Fitting a minibinder to the Pathogenicity locus protein

A tryptophan stands out on the target, a protein known as Pathogenicity locus. It sits beside a second tryptophan, and side chains from two helices of a 76-residue minibinder gather around its broad ring. Every structure and change in binding described here is a computational prediction, not an experimental observation.

The target sequence: MKKNIDYELTVAEKQTLKQQKVSQKMLRDYAPDEIAAMLAASPQRSKELHALAEFQSIPSLGIGFAKELMAQGYYSLDELKGRSPVELFDAYEKHCNCWADPCVEDSYRLLTHYIEHRDESKRWWNFTAERKAYREKYGFPPDRPTRAWHETGLFPKMESYKEKLEGK

The starting binder: MSEEELDRIIDELAEKMAELSGGKYSEEEYKKILKEFFEDEDWLLYLKHKYSMNGKIDEDVVEDILEALEEWLRRR

Co-folded model of the target and the binder:
């Protein structure tokens, strides 16, 4: 158990843990349903805490990736059992309406690999060669979004970058 | 991303890595190492993506890059 899980606890939630003499570092010693009970969390918040714990339990997959899975309606590893990483990544790009950084596909390949094998030895960058070989041979779906992630305005820094380019 | 903006991001990474590693290498040393490491186009795109998502480099991103960097250094 080497990885910290980021729950993004509210001020109230942190105060509740303090009253119970439970540090945020100790949270990894508890199951997500135990954490939800400690916090008297709503059903939706309990579902989010469970998802944050499950998705971030996978090495090299962080809170950003976990949030993107929740944004697509996934709240557990069981919901993703048997899914194709290529299908999941292609759906993610359509969800964002942009083509994404290729390393995001590597994260989906790690995700499905972990779900099937519970293999803690892998990181997303161990799947880069496999992803490159697959895409060289099979390409992308014909309806792949044509705008790059940095062109969509979905990321605050890229909006600033676009403004600099236009201001020339 | 401009070269100037990338250089500033690499400076930020080097600072955080020196702190996270307990000074295994200095900031200046990490900066030189990172410039070589990010000649890898896949890692460079990853860095640009993660920075653009939040306008900063999150701790988990620093930890992942440091782990990958240490593996890369062992192979050299």
């Amino acid at each position: 158990m080497k990885k910290n899980i980021d729950y993004e606890l509210t001020v109230a939630e942190k105060q509740t843990l303090k009253q119970q003499k439970v540090s945020q570092k100790m949270l990894r010693d508890y199951a997500p349903d135990e954490i939800a009970a400690m916090l008297a969390a709503s059903p939706q918040r309990s579902k989010e805490l469970h998802a944050l714990a499950e998705f971030q339990s996978i090495p090299s997959l962080g809170i950003g990736f976990a949030k993107e899975l929740m944004a697509q309606g996934y709240y557990s590893l069981d919901e993703l059992k048997g899914r194709s990483p290529v299908e999941l990544f292609d759906a993610y790009e359509k969800h964002c309406n942009c083509w994404a950084d290729p390393c995001v596909e590597d994260s989906y390949r790690l995700l499905t690999h972990y779900i099937e094998h519970r293999d803690e030895s892998k990181r997303w960058w161990n799947f880069t060669a496999e992803r490159k070989a697959y895409r060289e041979k099979y390409g992308f779906p014909p309806d792949r979004p044509t705008r790059a992630w940095h062109e969509t305005g979905l990321f605050p820094k890229m909006e600033s970058y676009k403004e600099k380019l236009e201001g020339k | 991303m401009s070269e100037e903006e990338l250089d500033r991001i690499i400076d930020e990474l080097a600072e955080k890595m020196a702190e996270l590693s307990g000074g295994k290498y200095s900031e200046e040393e990490y900066k030189k190492i990172l410039k070589e490491f990010f000649e890898d186009e896949d890692w460079l795109l990853y860095l640009k993506h993660k920075y653009s998502m939040n306008g900063k480099i999150d701790e988990d991103v620093v930890e992942d890059i440091l782990e990958a960097l240490e593996e890369w250094l062992r192979r050299r």

That tryptophan is the target's Trp125. The binder meets it with Trp43 from helix 3 and with Asp64, Glu67, Ala68 and Glu71 from helix 4. Nearby, the target offers positive charges at Arg123, Arg131 and Lys132, while the far end of helix 3 reaches its Trp149 and Phe155. Each mutant carries substitutions in the binder and is compared with the parent, the best design up to that point.

What happens when D42I replaces an acid in helix 3 with a hydrophobic side chain? The predicted effect is negative. Asp42 forms salt bridges with the target's Arg131 and Lys132, whereas isoleucine rests against Trp124. The new nonpolar contact apparently does not repay the lost charge pairing, and the parent stays.

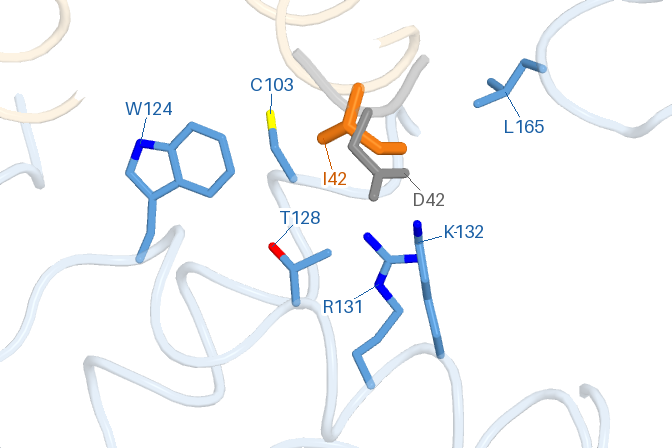
D42I near the target's Trp124, Arg131 and Lys132, with the old side chain in gray, the new one in orange and target residues in blue. Each close-up shows one of several predicted models, with close polar atoms joined by dashes; some don't hold up in repeat predictions, and the text doesn't count them.

How do K48L in helix 3 and D64H in helix 4 fare together? Their predicted effect is strongly negative. In the parent, Lys48 has no lasting contact with the target, and Asp64 lies against the target's Ser60 and Trp125. The mutant cannot be placed reliably on the target, and with both substitutions present, neither can be blamed alone.

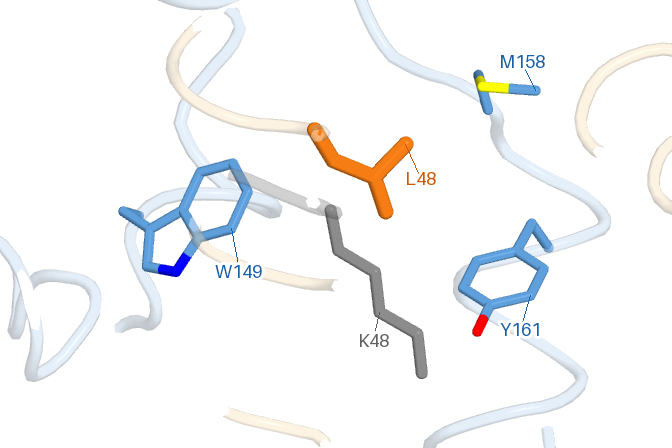
K48L with the target's Trp149, Met158 and Tyr161.

Can lysine stand in for the tryptophan of helix 3, as in W43K? The effect is predicted to be negative. Trp43 presses against the target's Trp124 and Trp125, but lysine finds no steady partner. The binder shifts and its Glu71 gains a hydrogen bond to the target's Asn126, which seems a poor trade for ring-to-ring packing.

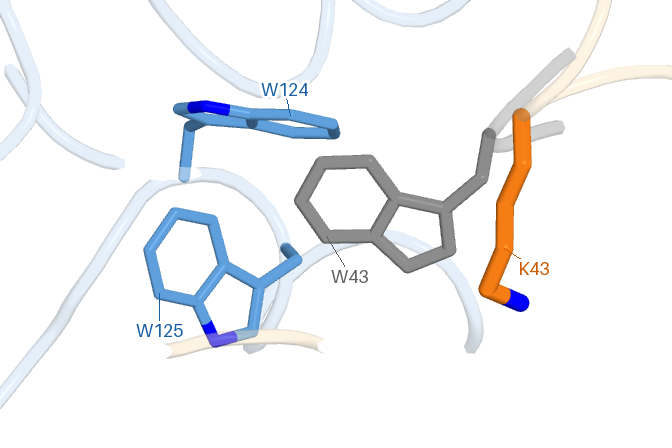
W43K beside the target's Trp124 and Trp125.

What about S2E, in the opening loop, combined with D64Y? Here the predicted effect is large and negative. Ser2 only grazes the target's Tyr161, while Asp64 sits within the interface, and the mutant has no dependable binding position. Crowding by the tyrosine is plausible, although this pair does not isolate it.

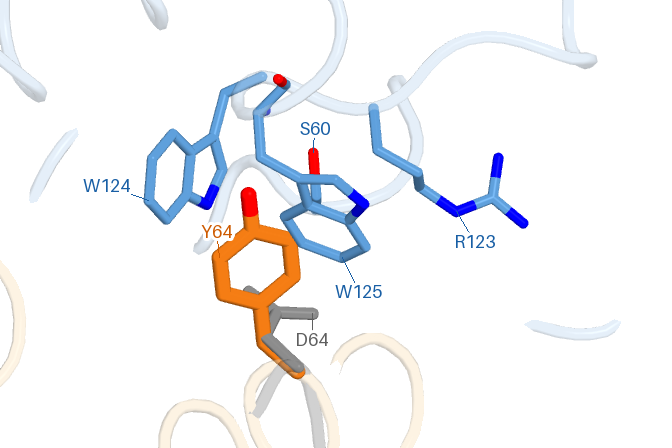
D64Y laid onto the parent's pose, near the target's Ser60, Trp124 and Trp125.

What does a larger ring in helix 3 do, through H49Y? The predicted effect is positive. His49 touches only the target's Trp149; tyrosine keeps that contact and also reaches Asp101, Cys103 and Val104. It probably fills space that histidine leaves open, linking two stretches of the target chain. This mutant becomes the parent.

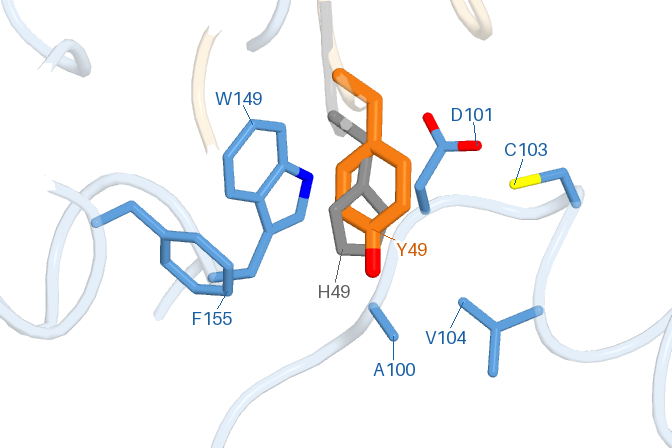
H49Y among the target's Asp101, Cys103, Val104 and Trp149.

How does helix 4 respond to the shorter, uncharged side chain of E67N? A strongly negative effect is predicted. Glu67 lies against the target's Arg123 and Trp125 and forms a salt bridge with the arginine. Asparagine retains only the Trp125 contact, suggesting that the link to Arg123 matters a great deal.

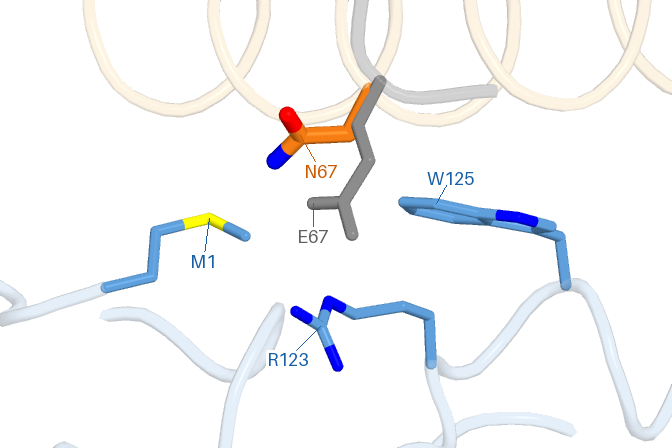
E67N with the target's Arg123 and Trp125.

What if position 64 changes alone, with D64F? The predicted effect is sharply negative. In this parent, Asp64 contacts the target's Ser60 and Trp125 and makes a hydrogen bond to Trp124. With phenylalanine, no trustworthy complex emerges. The ring cannot make that bond and may be too bulky, a reading that also fits the mutants carrying histidine or tyrosine here.

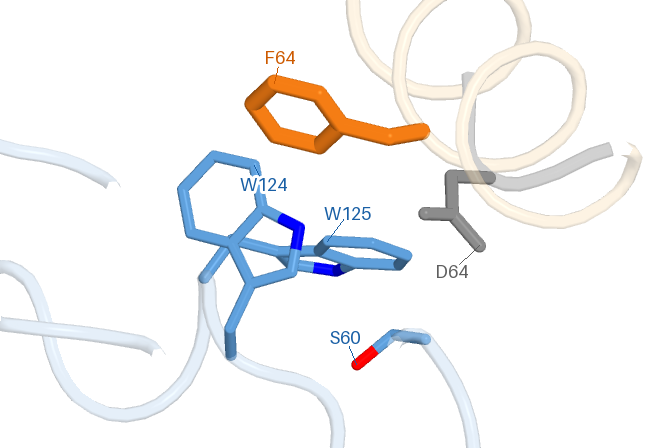
D64F near the target's Ser60, Trp124 and Trp125.

What comes of pairing S52A and M53L at the end of helix 3? Together they have a positive predicted effect. Ser52 touches the target's Trp149 and Tyr161, and alanine keeps only Trp149. Where Met53 meets the target's Phe155, leucine meets Leu154 and makes a backbone hydrogen bond to Lys157. Elsewhere, the binder's Asp42 gains packing against the target's Lys132, while Asp64 leaves the target's Ser60. The new pair may fit this largely hydrophobic patch more neatly, though neither substitution can be credited separately. Both are carried forward.

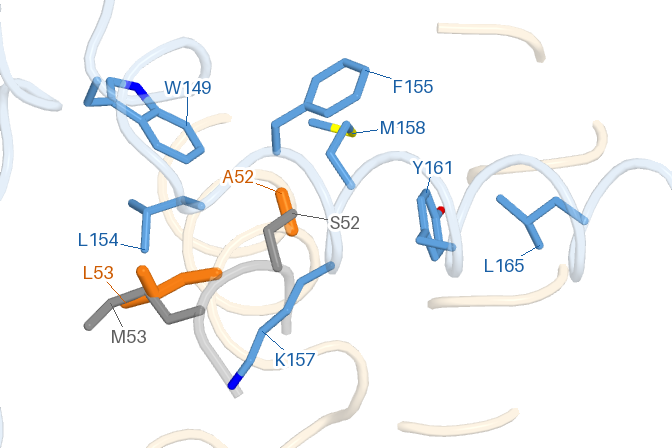
S52A and M53L with the target's Trp149, Leu154, Phe155 and Lys157.

Is one acid as good as another in E67D? The predicted effect is strongly negative. Like glutamate, aspartate forms a salt bridge with the target's Arg123 and touches Trp125, but it no longer packs against the arginine. The binder also moves, bringing its Asp64 back to the target's Ser60. Charge alone seems insufficient: a side chain one carbon shorter may reach its partner only by compromising the wider fit.

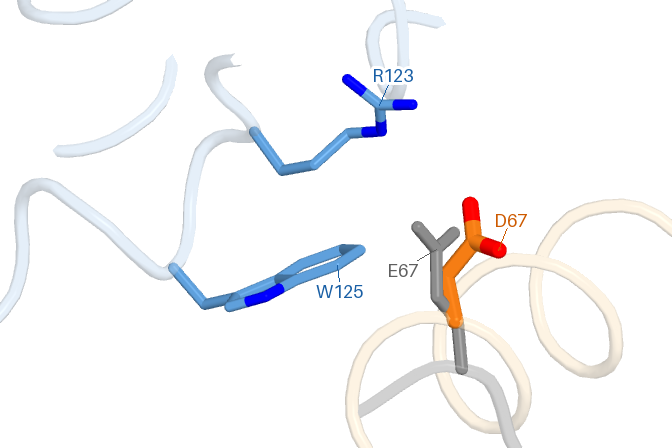
E67D beside the target's Arg123 and Trp125.

What follows when A68Y adds an aromatic ring to helix 4? The effect on predicted binding is negative. Alanine and tyrosine both contact the target's Trp125. The binder's Asp64 regains the target's Ser60, but its Asp42 loses packing against Thr128 and Lys132, and its Leu45 loses Pro102. The larger ring finds no new partner and may ease helix 3 away from the target.

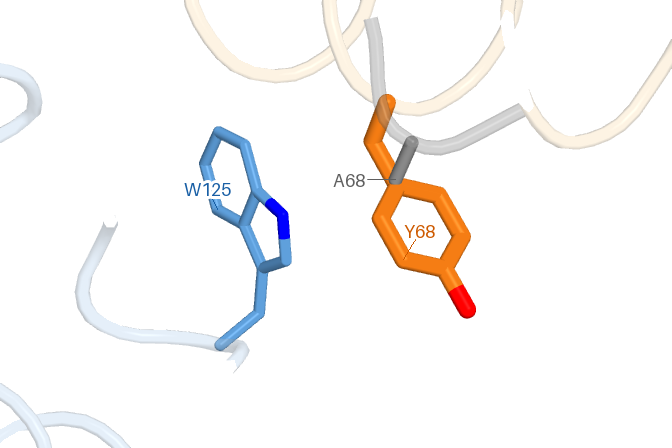
A68Y next to the target's Trp125.

Does it matter if G55N adds a side chain to the loop between helices 3 and 4? The predicted effect is roughly neutral. Glycine brushes the target's Lys157, and asparagine just as lightly brushes Lys164. Neither seems to contribute much directly, and the parent keeps its glycine.

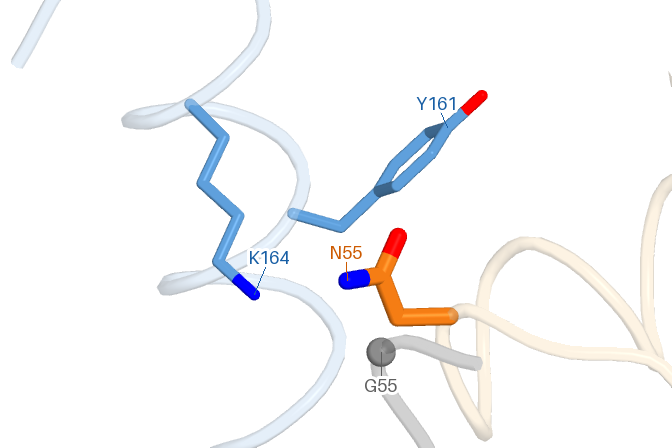
G55N with the target's Tyr161 and Lys164.

What if Y49H restores histidine, now that its neighbours have changed? The predicted effect is markedly negative. Tyr49 contacts the target's Asp101, Cys103 and Trp149 in this parent, and histidine gives up Cys103. The binder's Asp64 again picks up the target's Ser60, evidently without compensating. The result supports the idea that this position needs tyrosine's reach.

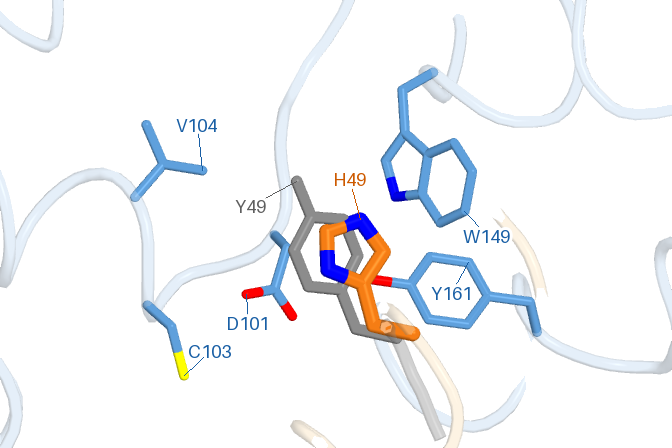
Y49H among the target's Asp101, Cys103, Val104 and Trp149.

How does the charge reversal E67R fare? Its predicted effect is large and negative. The new arginine still lies against the target's Arg123 and Trp125, but the salt bridge gives way to two positive charges side by side. Lost attraction and added repulsion are the likely causes. Taken with E67N and E67D, this points to a need for both glutamate's charge and its length.

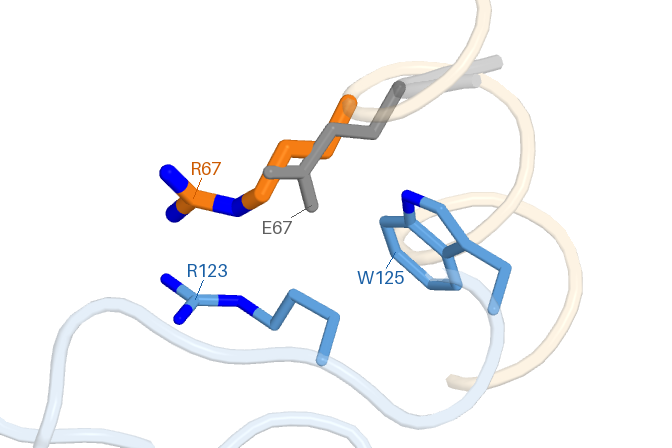
E67R near the target's Arg123 and Trp125.

What does an uncharged polar residue do at position 43, in W43Q? The prediction is a strongly negative effect. The parent's Trp43 rests on the target's Trp124 and Trp125, whereas the glutamine mutant has no well-defined placement. Like lysine, glutamine lacks the broad, flat surface that these rings appear to require.

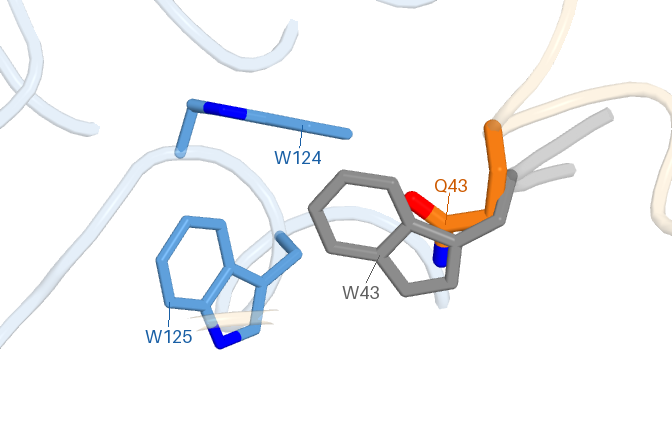
W43Q with the target's Trp124 and Trp125.

And if the loop receives a valine, through G55V? The predicted effect is heavily negative. Gly55 hardly touches the target's Lys157, yet the mutant cannot be positioned with confidence, so contacts do not explain the result. The loop may need a backbone shape that glycine and asparagine adopt readily but valine, branched close to the backbone, resists.

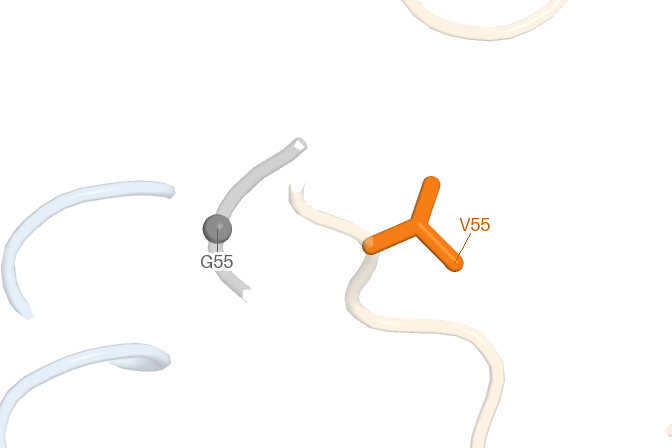
G55V laid onto the parent's pose, with no target residue close enough to be drawn.

What happens when D64N turns the acid into an amide? The predicted effect is positive. Asp64 makes a hydrogen bond to the target's Trp124 and touches Trp125. Asparagine keeps Trp125, settles against Ser60 and bonds to that residue's backbone instead. The binder shifts: its Tyr49 gains a hydrogen bond to the target's Tyr92, and its Asp58 and Asp60 reach the target's Ile63 and Gly62, while its Asp42 and Leu45 lose packing against the target's Thr128, Lys132 and Pro102. Asparagine is about the size of aspartate but can also donate hydrogen bonds, which may permit this new seating. The mutant becomes the parent.

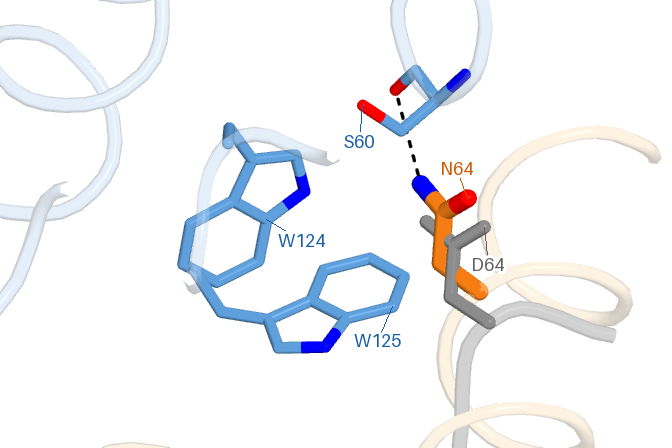
D64N beside the target's Ser60, Trp124 and Trp125.

What does D58T do in the loop just before helix 4? A positive effect is predicted, and the substitution is kept. Both aspartate and threonine contact the target's Ile63, but the binder shifts and its Leu53 gains contact with the target's Gly64. Uncharged and bearing a methyl group, threonine is probably a better neighbour for a hydrophobic isoleucine.

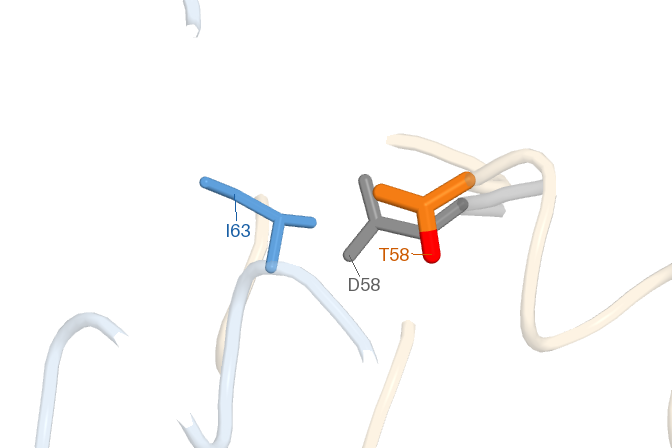
D58T next to the target's Ile63.

The best design combines H49Y, S52A, M53L, D58T and D64N. Its interface is modelled with confidence, and the predicted effect relative to the start is strongly positive.

Its sequence: MSEEELDRIIDELAEKMAELSGGKYSEEEYKKILKEFFEDEDWLLYLKYKYALNGKITEDVVENILEALEEWLRRR

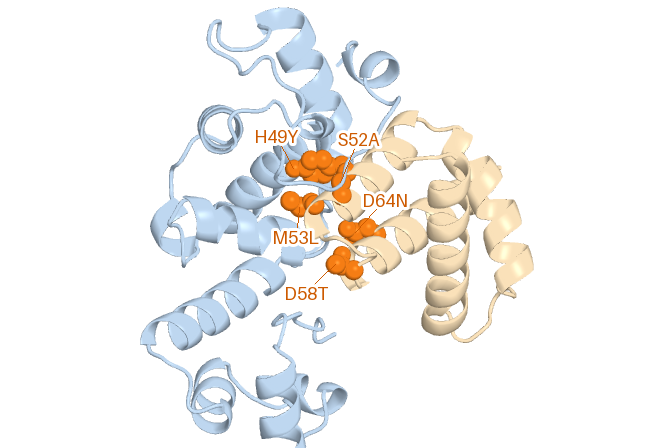
The whole final complex, with the target in pale blue, the binder in pale orange and side chains that differ from the start as orange spheres.

For this target, the predictions favor a binder that surrounds the tryptophan pair. That means tryptophan at binder position 43, a small residue such as alanine at 68, and asparagine at 64 to bond with the backbone of the target's Ser60. They also favor acids facing the target's positive charges: aspartate at 42 for Lys132, and specifically glutamate at 67 for Arg123. Toward the target's Trp149 and Phe155, they prefer tyrosine at 49, with alanine and leucine as a pair at 52 and 53, while threonine at 58 suits the target's Ile63.

The same predictions argue against rings at binder positions 64 and 68, flexible polar side chains at 43, histidine at 49 and isoleucine at 42. Shortening or reversing the charge of Glu67 is costly, and so is valine at 55, even though that position scarcely meets the target.